# Nanobody mutations against dynein light chain roadblock

The target is dynein light chain roadblock from Euthyneura.

Target sequence: MSQQQVEEIMKRINSHKGVKALIIINKDGLLLKTNMEMNATTEQLIKNIHELSLAARRLIRDVDPHDDLMFLRTLSDKDEILISPDVNFTVIVIQEHSGDVSKVASDASWTS

Starting nanobody, numbered sequentially along the chain: EVQLVESGGGLVQAGGSLRLSCVASGISIDNTPHAWYRQPPGNERDWVATIKDDKTEYADSVKGRFTVSRDNAKNTLYLQMNSLEPEDTATYYCWDQLDSIWGQGTLVTVSS

Folding the sequences together gives this model.
Amino acid sequence: MSQQQVEEIMKRINSHKGVKALIIINKDGLLLKTNMEMNATTEQLIKNIHELSLAARRLIRDVDPHDDLMFLRTLSDKDEILISPDVNFTVIVIQEHSGDVSKVASDASWTS
Amino acid sequence: EVQLVESGGGLVQAGGSLRLSCVASGISIDNTPHAWYRQPPGNERDWVATIKDDKTEYADSVKGRFTVSRDNAKNTLYLQMNSLEPEDTATYYCWDQLDSIWGQGTLVTVSS
């Protein structure tokens, strides 16, 4: 992924209202780019998201070794985390959502 | 062409001090966020400290013992490490957030 490509992705995503953070890590979880301030909280968040993505990929490959994770979305009461893995990197977006949590849960997501 | 080079690592006894340097070439460290990370043997890379616009943040494990600073005239980032403990043994890396560049690392070994 070129630096120009990364910058264009960053610019487009950051232009959306409600986007709180953009994180790009490589396939090994090494931080490549972020617009977050780096402190103890954000460091742990990135590590936890990487671990989550690895677990999700493992789940998909356990079901079918020729399959792979395309996209992972987690919703909390306040935010959503979008995880989009690629061959060499993973793009992670944290954004506000105004969606009805009960509607999302009834459609496909986990409820209490 | 764009590089961060760490130096100043070595063997030191517990209670001792070291100052690490990270010299940037091909980029300017002025007014951009920079960080120090460390990777203990057999473990993942952990955040240590961040400097942005003279604002600094530290991991709890190093607060009061480590100080990050920079010298824009020398294009160099520093990590002053005091009261070193064996748990501080790691390879230390500097990271440029704007250009997403990692250094190659410098090994610090703290003997008891």

All structures and outcomes here are computed, with each effect judged from a predicted interface and none measured.

## Round 1: p.Leu98Gly

Binder Leu98, in CDR3, hydrogen-bonds through its backbone to target Lys33. Changing it to glycine leaves the ranking about the same, and the parent sequence stays. Gly98 makes the same bond, which suggests that the leucine side chain adds little.

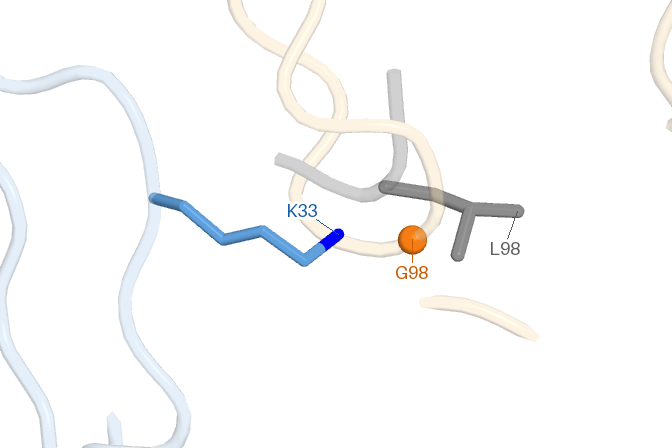
Close-up of p.Leu98Gly, with the old side chain in gray, the new residue in orange and target Lys33 in blue. The close-ups each come from a single predicted structure, whose polar contacts are dashed; a bond that most other predictions lack is treated as absent in the text.

## Round 2: p.Lys52Arg

Lys52, in the binder's CDR2, has no consistent contact with the target. Arginine is computed to be neutral and is not kept. It only grazes target Glu37, apparently too lightly for the opposite charges to matter.

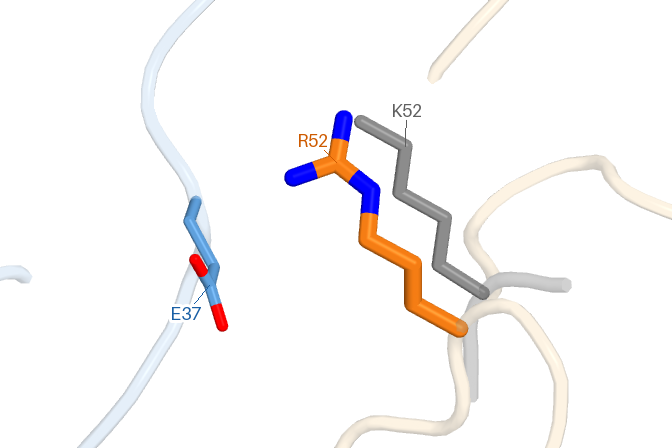
The p.Lys52Arg site with target Glu37.

## Round 3: p.Ser100Arg

Binder Ser100, in CDR3, hydrogen-bonds to the backbone of Leu32 in a target strand. With arginine, the design ranks far worse, and the mutation is dropped. The nanobody can no longer be placed reliably on the target. A long, charged side chain may not fit where a small hydroxyl-bearing one approaches the strand.

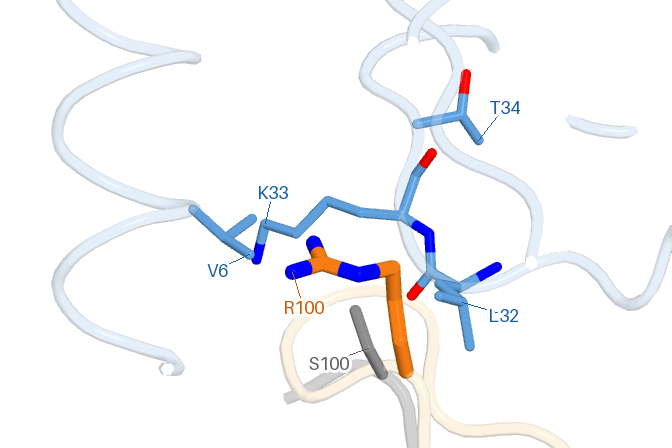
The p.Ser100Arg variant laid onto the parent pose, with target Val6, Leu32, Lys33 and Thr34.

## Round 4: p.Ser100Asp

The same serine, bonded to the backbone of target Leu32, now becomes aspartate. This is computed to be strongly unfavorable, so Ser100 stays. No dependable complex emerges. Aspartate is short, so length alone is unlikely to be the problem. Its carboxylate is costly to bury and cannot donate a hydrogen bond as a hydroxyl can.

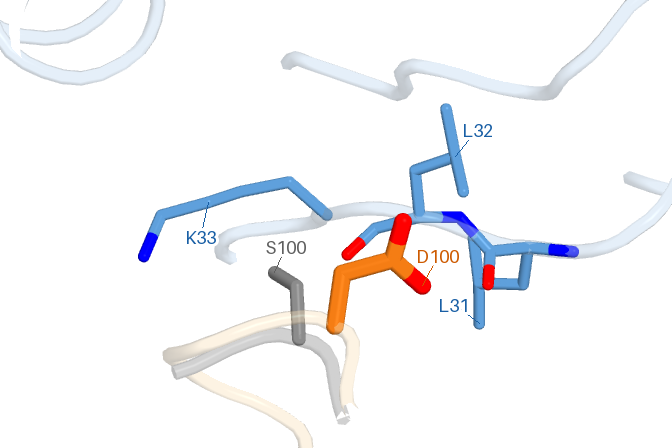
The p.Ser100Asp variant overlaid on the parent pose, with target Leu31, Leu32 and Lys33.

## Round 5: p.Leu98Ile

Isoleucine replaces binder Leu98, whose backbone bonds to target Lys33. The variant ranks about level with the parent sequence and is not adopted. Ile98 only brushes Lys33, and binder Thr50 stops resting against target Met38, though neither change has an evident cost.

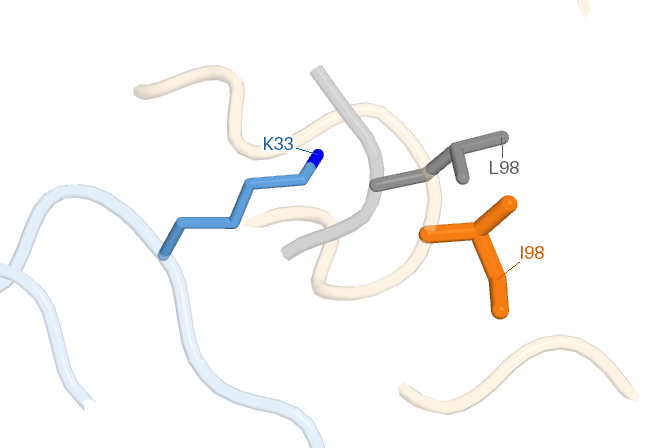
The p.Leu98Ile site with target Lys33.

## Round 6: p.Ser100Lys

Lysine takes the place of binder Ser100, the hydrogen-bond partner of the target's Leu32 backbone. The result ranks far worse and is discarded. Its placement on the target is uncertain. With both charge signs faring badly, this position probably needs a small, uncharged side chain.

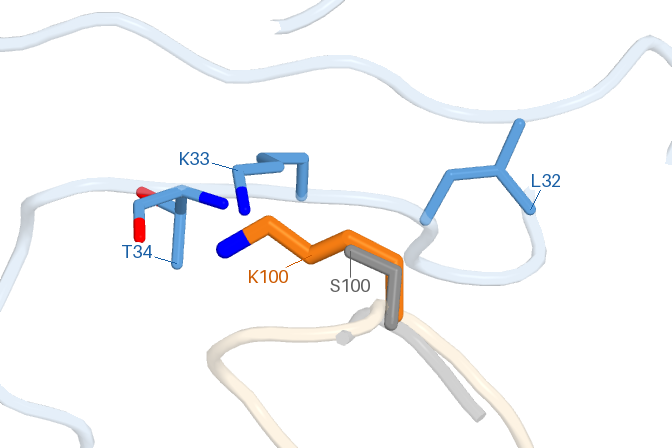
The p.Ser100Lys variant laid onto the parent pose, with target Leu32, Lys33 and Thr34.

## Round 7: p.Trp95Phe

Binder Trp95, in CDR3, lies against target Leu31. Phenylalanine is computed to be favorable and enters the parent sequence.

Phe95 contacts both Leu31 and Met38 of the target. Binder Ala35 and Gln97 also close in on Met38, while binder Lys55 loses its salt bridge to target Glu37. The smaller ring plausibly lets the nonpolar methionine settle into a snugger pocket, which may be worth more than the lost charge pair.

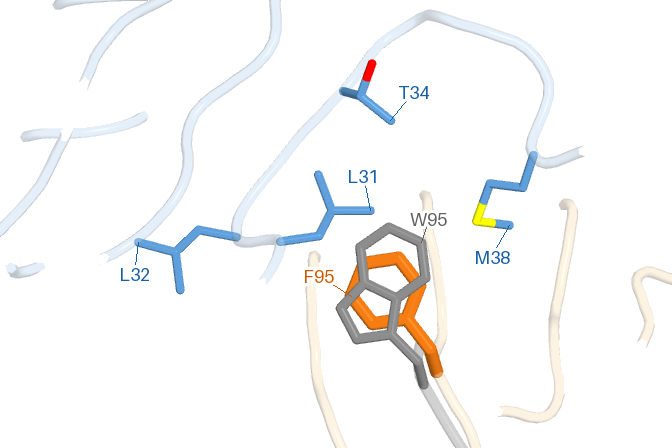
The p.Trp95Phe site with target Leu31, Leu32, Thr34 and Met38.

## Round 8: p.Ser28Thr

Ser28, in the binder's CDR1, makes no lasting contact with the target. The threonine variant ranks better, and the mutation is carried forward alongside Phe95.

Thr28 makes no lasting contact either, but the interface shifts elsewhere. Binder Trp47 gains a backbone hydrogen bond to target Glu43, and binder Trp102 settles against target Leu31. Glu43 also loses its hydrogen bond and packing with binder Tyr37 and ends up near the like charge of binder Asp46. An indirect effect on loop shape is possible, but the contacts give no clear explanation.

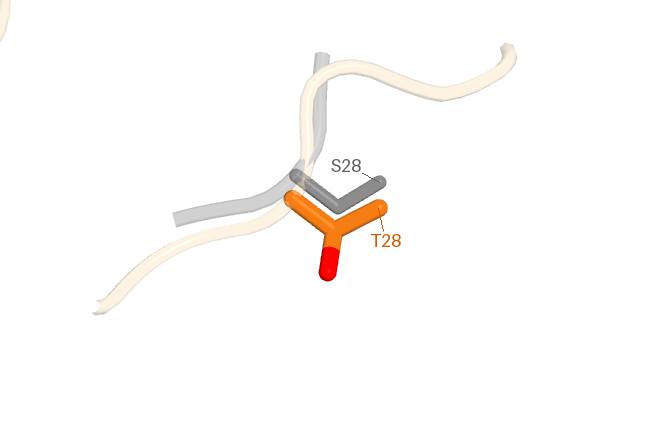
The p.Ser28Thr site, with no target residue near enough to draw.

## Round 9: p.Glu57Asn

Binder Glu57, in CDR2, sits near another negative charge, target Glu37. Neutral asparagine is computed to be strongly unfavorable, and the parent sequence keeps glutamate.

Asn57 hydrogen-bonds to Glu37 and lies against target Asn39. The salt bridge from binder Lys55 to Glu37 returns, as does the backbone bond from binder Leu98 to target Lys33. However, target Met38 loses its hydrogen bond with binder Thr50 and its packing with both Thr50 and binder Phe95. The hold on Met38 may matter more than the added polar contacts.

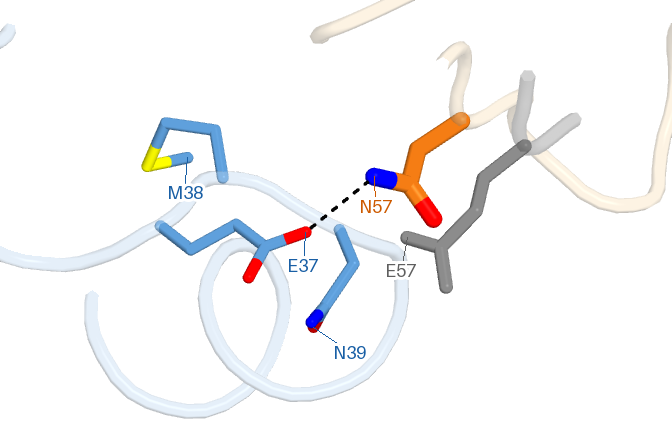
The p.Glu57Asn site with target Glu37, Met38 and Asn39.

## Round 10: p.His34Thr

Binder His34, in CDR1, makes only glancing contact with target Met38. Threonine ranks about the same, leaving the parent sequence unchanged. Thr34 touches Met38 just as lightly, and binder Glu44 comes near the like-charged target Glu51. Neither side chain at position 34 appears to contribute much.

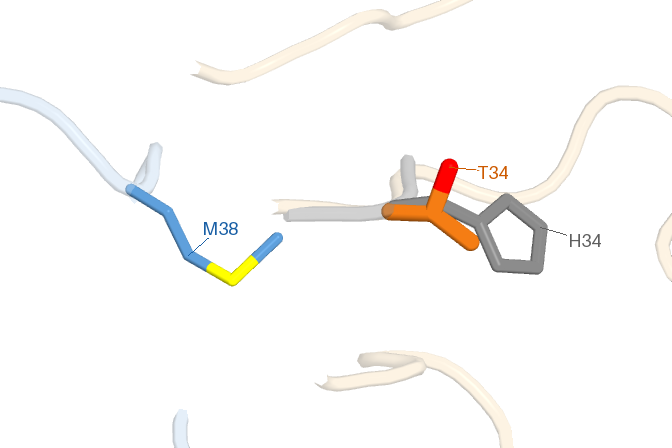
The p.His34Thr site with target Met38.

## Round 11: p.Pro33Tyr

Neighboring binder Pro33 also just grazes target Met38. Tyrosine here ranks far worse and is not kept. The prediction gives no trustworthy arrangement of the two chains. Proline may hold CDR1 in shape, or the large ring may crowd the target loop.

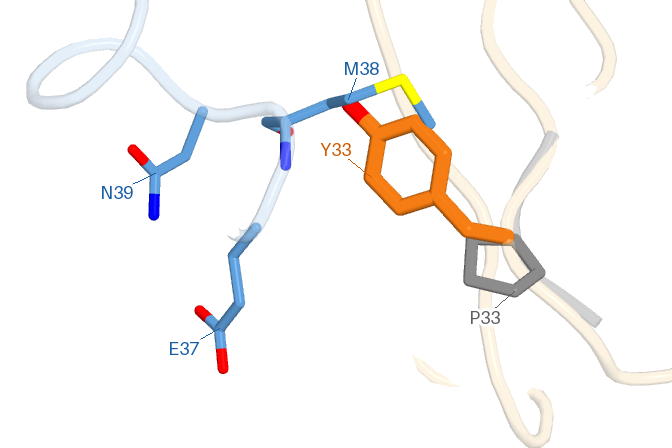
The p.Pro33Tyr variant overlaid on the parent pose, with target Glu37, Met38 and Asn39.

## Round 12: p.Glu57Ser

Serine replaces binder Glu57, removing the negative charge near target Glu37. The mutation is computed to be highly unfavorable and is dropped. There is no reliable complex to inspect. Since asparagine and serine both do poorly, glutamate's length or charge may help position this part of the interface, although its own contacts do not show how.

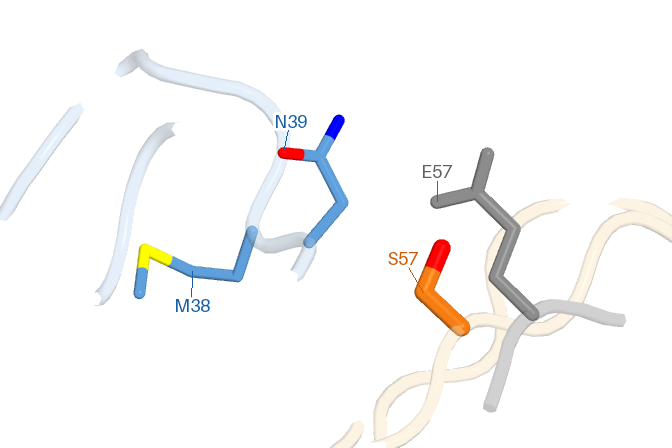
The p.Glu57Ser site with target Met38 and Asn39.

## Round 13: p.Thr50Glu

Binder Thr50, in CDR2, rests against target Met38 and hydrogen-bonds to its backbone. Glutamate ranks far worse, so threonine remains. The variant has no well-defined position on the target. A longer, charged side chain probably suits neither the nonpolar methionine nor the short reach to its backbone.

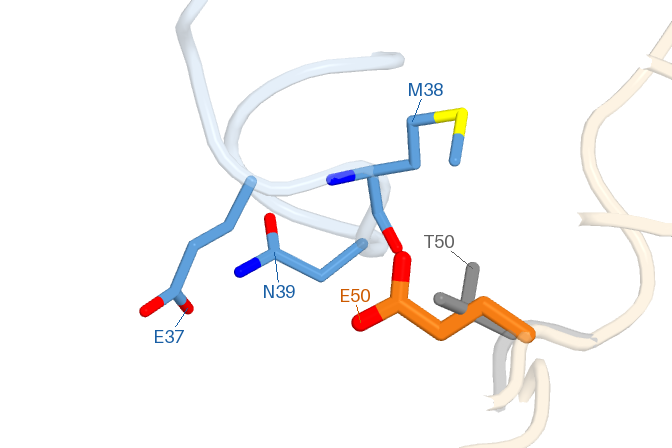
The p.Thr50Glu variant laid onto the parent pose, with target Glu37, Met38 and Asn39.

## Round 14: p.Thr50Leu

Binder Thr50, with its polar and nonpolar contacts to target Met38, next becomes leucine. This too is computed to be strongly unfavorable and is set aside. The placement is again uncertain. Hydrophobicity alone seems insufficient: both replacements are larger than threonine, and both lack its hydroxyl.

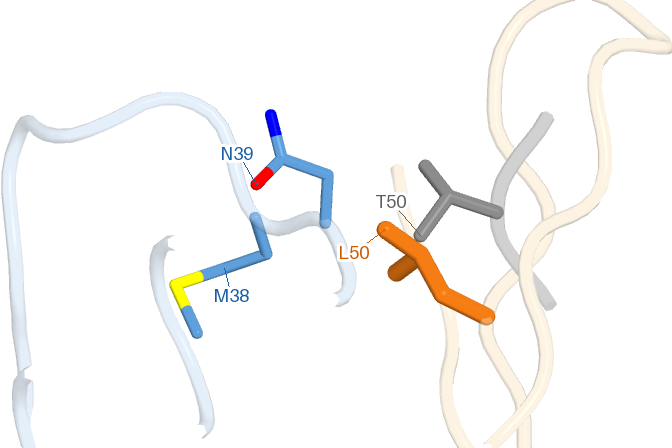
The p.Thr50Leu site with target Met38 and Asn39.

## Round 15: p.Leu98Lys

In the current parent sequence, binder Leu98 only brushes target Lys33. With lysine the design ranks better and becomes the new parent sequence. Lys98 touches Lys33 just as faintly, so direct contacts do not explain the gain. A charged side chain may simply suit a position that does little packing against the target.

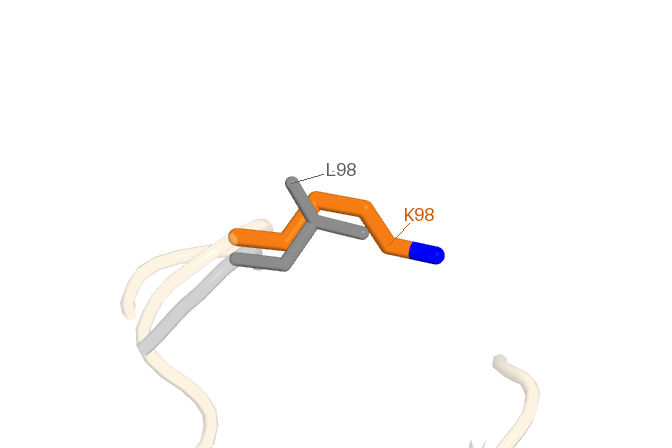
The p.Leu98Lys site, with no target residue near enough to draw.

## Round 16: p.His34Thr

Binder His34, still in light contact with target Met38, becomes threonine again, now with Lys98 present. The ranking is essentially unchanged, and histidine stays. Thr34 keeps the same faint contact, consistent with a minor role for this position.

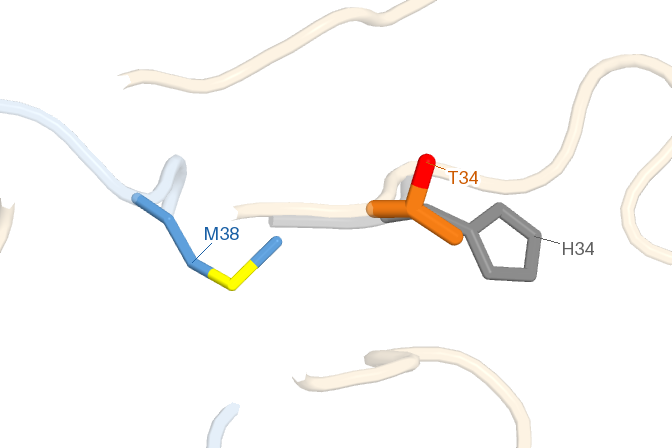
The p.His34Thr site in the Lys98 background, with target Met38.

## The design with p.Ser28Thr/p.Trp95Phe/p.Leu98Lys

The best design overall carries these three mutations. It ranks far better than the starting nanobody, and its interface is predicted with moderate confidence.

Final sequence: EVQLVESGGGLVQAGGSLRLSCVASGITIDNTPHAWYRQPPGNERDWVATIKDDKTEYADSVKGRFTVSRDNAKNTLYLQMNSLEPEDTATYYCFDQKDSIWGQGTLVTVSS

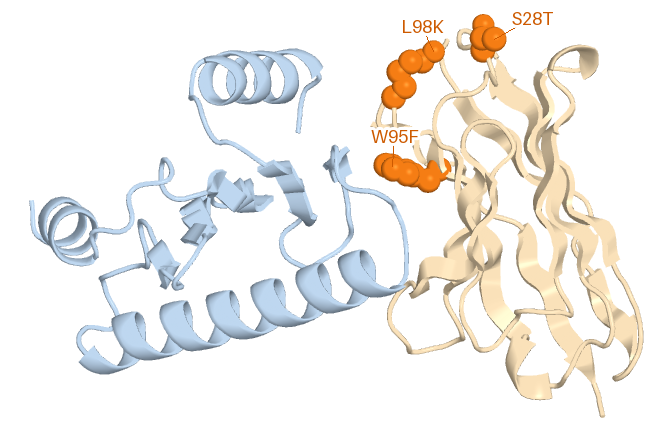
The whole final complex, with the target in pale blue, the binder in pale orange and the side chains from p.Ser28Thr/p.Trp95Phe/p.Leu98Lys as orange spheres.

## What this target wants from a binder

The predictions favor a close fit around target Met38, supplied by binder Ala35, Trp47, Thr50, Phe95 and Gln97. Phenylalanine is preferred to tryptophan at position 95, where it spans target Leu31 and Met38. Position 50 favors compact threonine, which offers both packing and a hydrogen bond.

Bonds to the target's backbone support this pocket: binder Trp47 and Thr50 reach Met38, binder Gln97 reaches Thr34 and Met36, and binder Trp102 reaches Leu31. Position 100 favors small, neutral serine, which in the final model touches and hydrogen-bonds to target Lys33. In the nanobody framework, Arg45 and Trp102 cover target Leu30, while Glu44 and Asp46 form salt bridges with target Lys47, though no round tests these residues.

The predictions argue against charge at binder position 100, larger side chains at 50, tyrosine in place of Pro33, and shorter neutral replacements for Glu57, even though these remove an apparent repulsion. Binder positions 34, 52 and 98 tolerate the changes tried. Thr28 and Lys98 are favored despite little or no target contact, so positions outside the core of the interface also merit testing.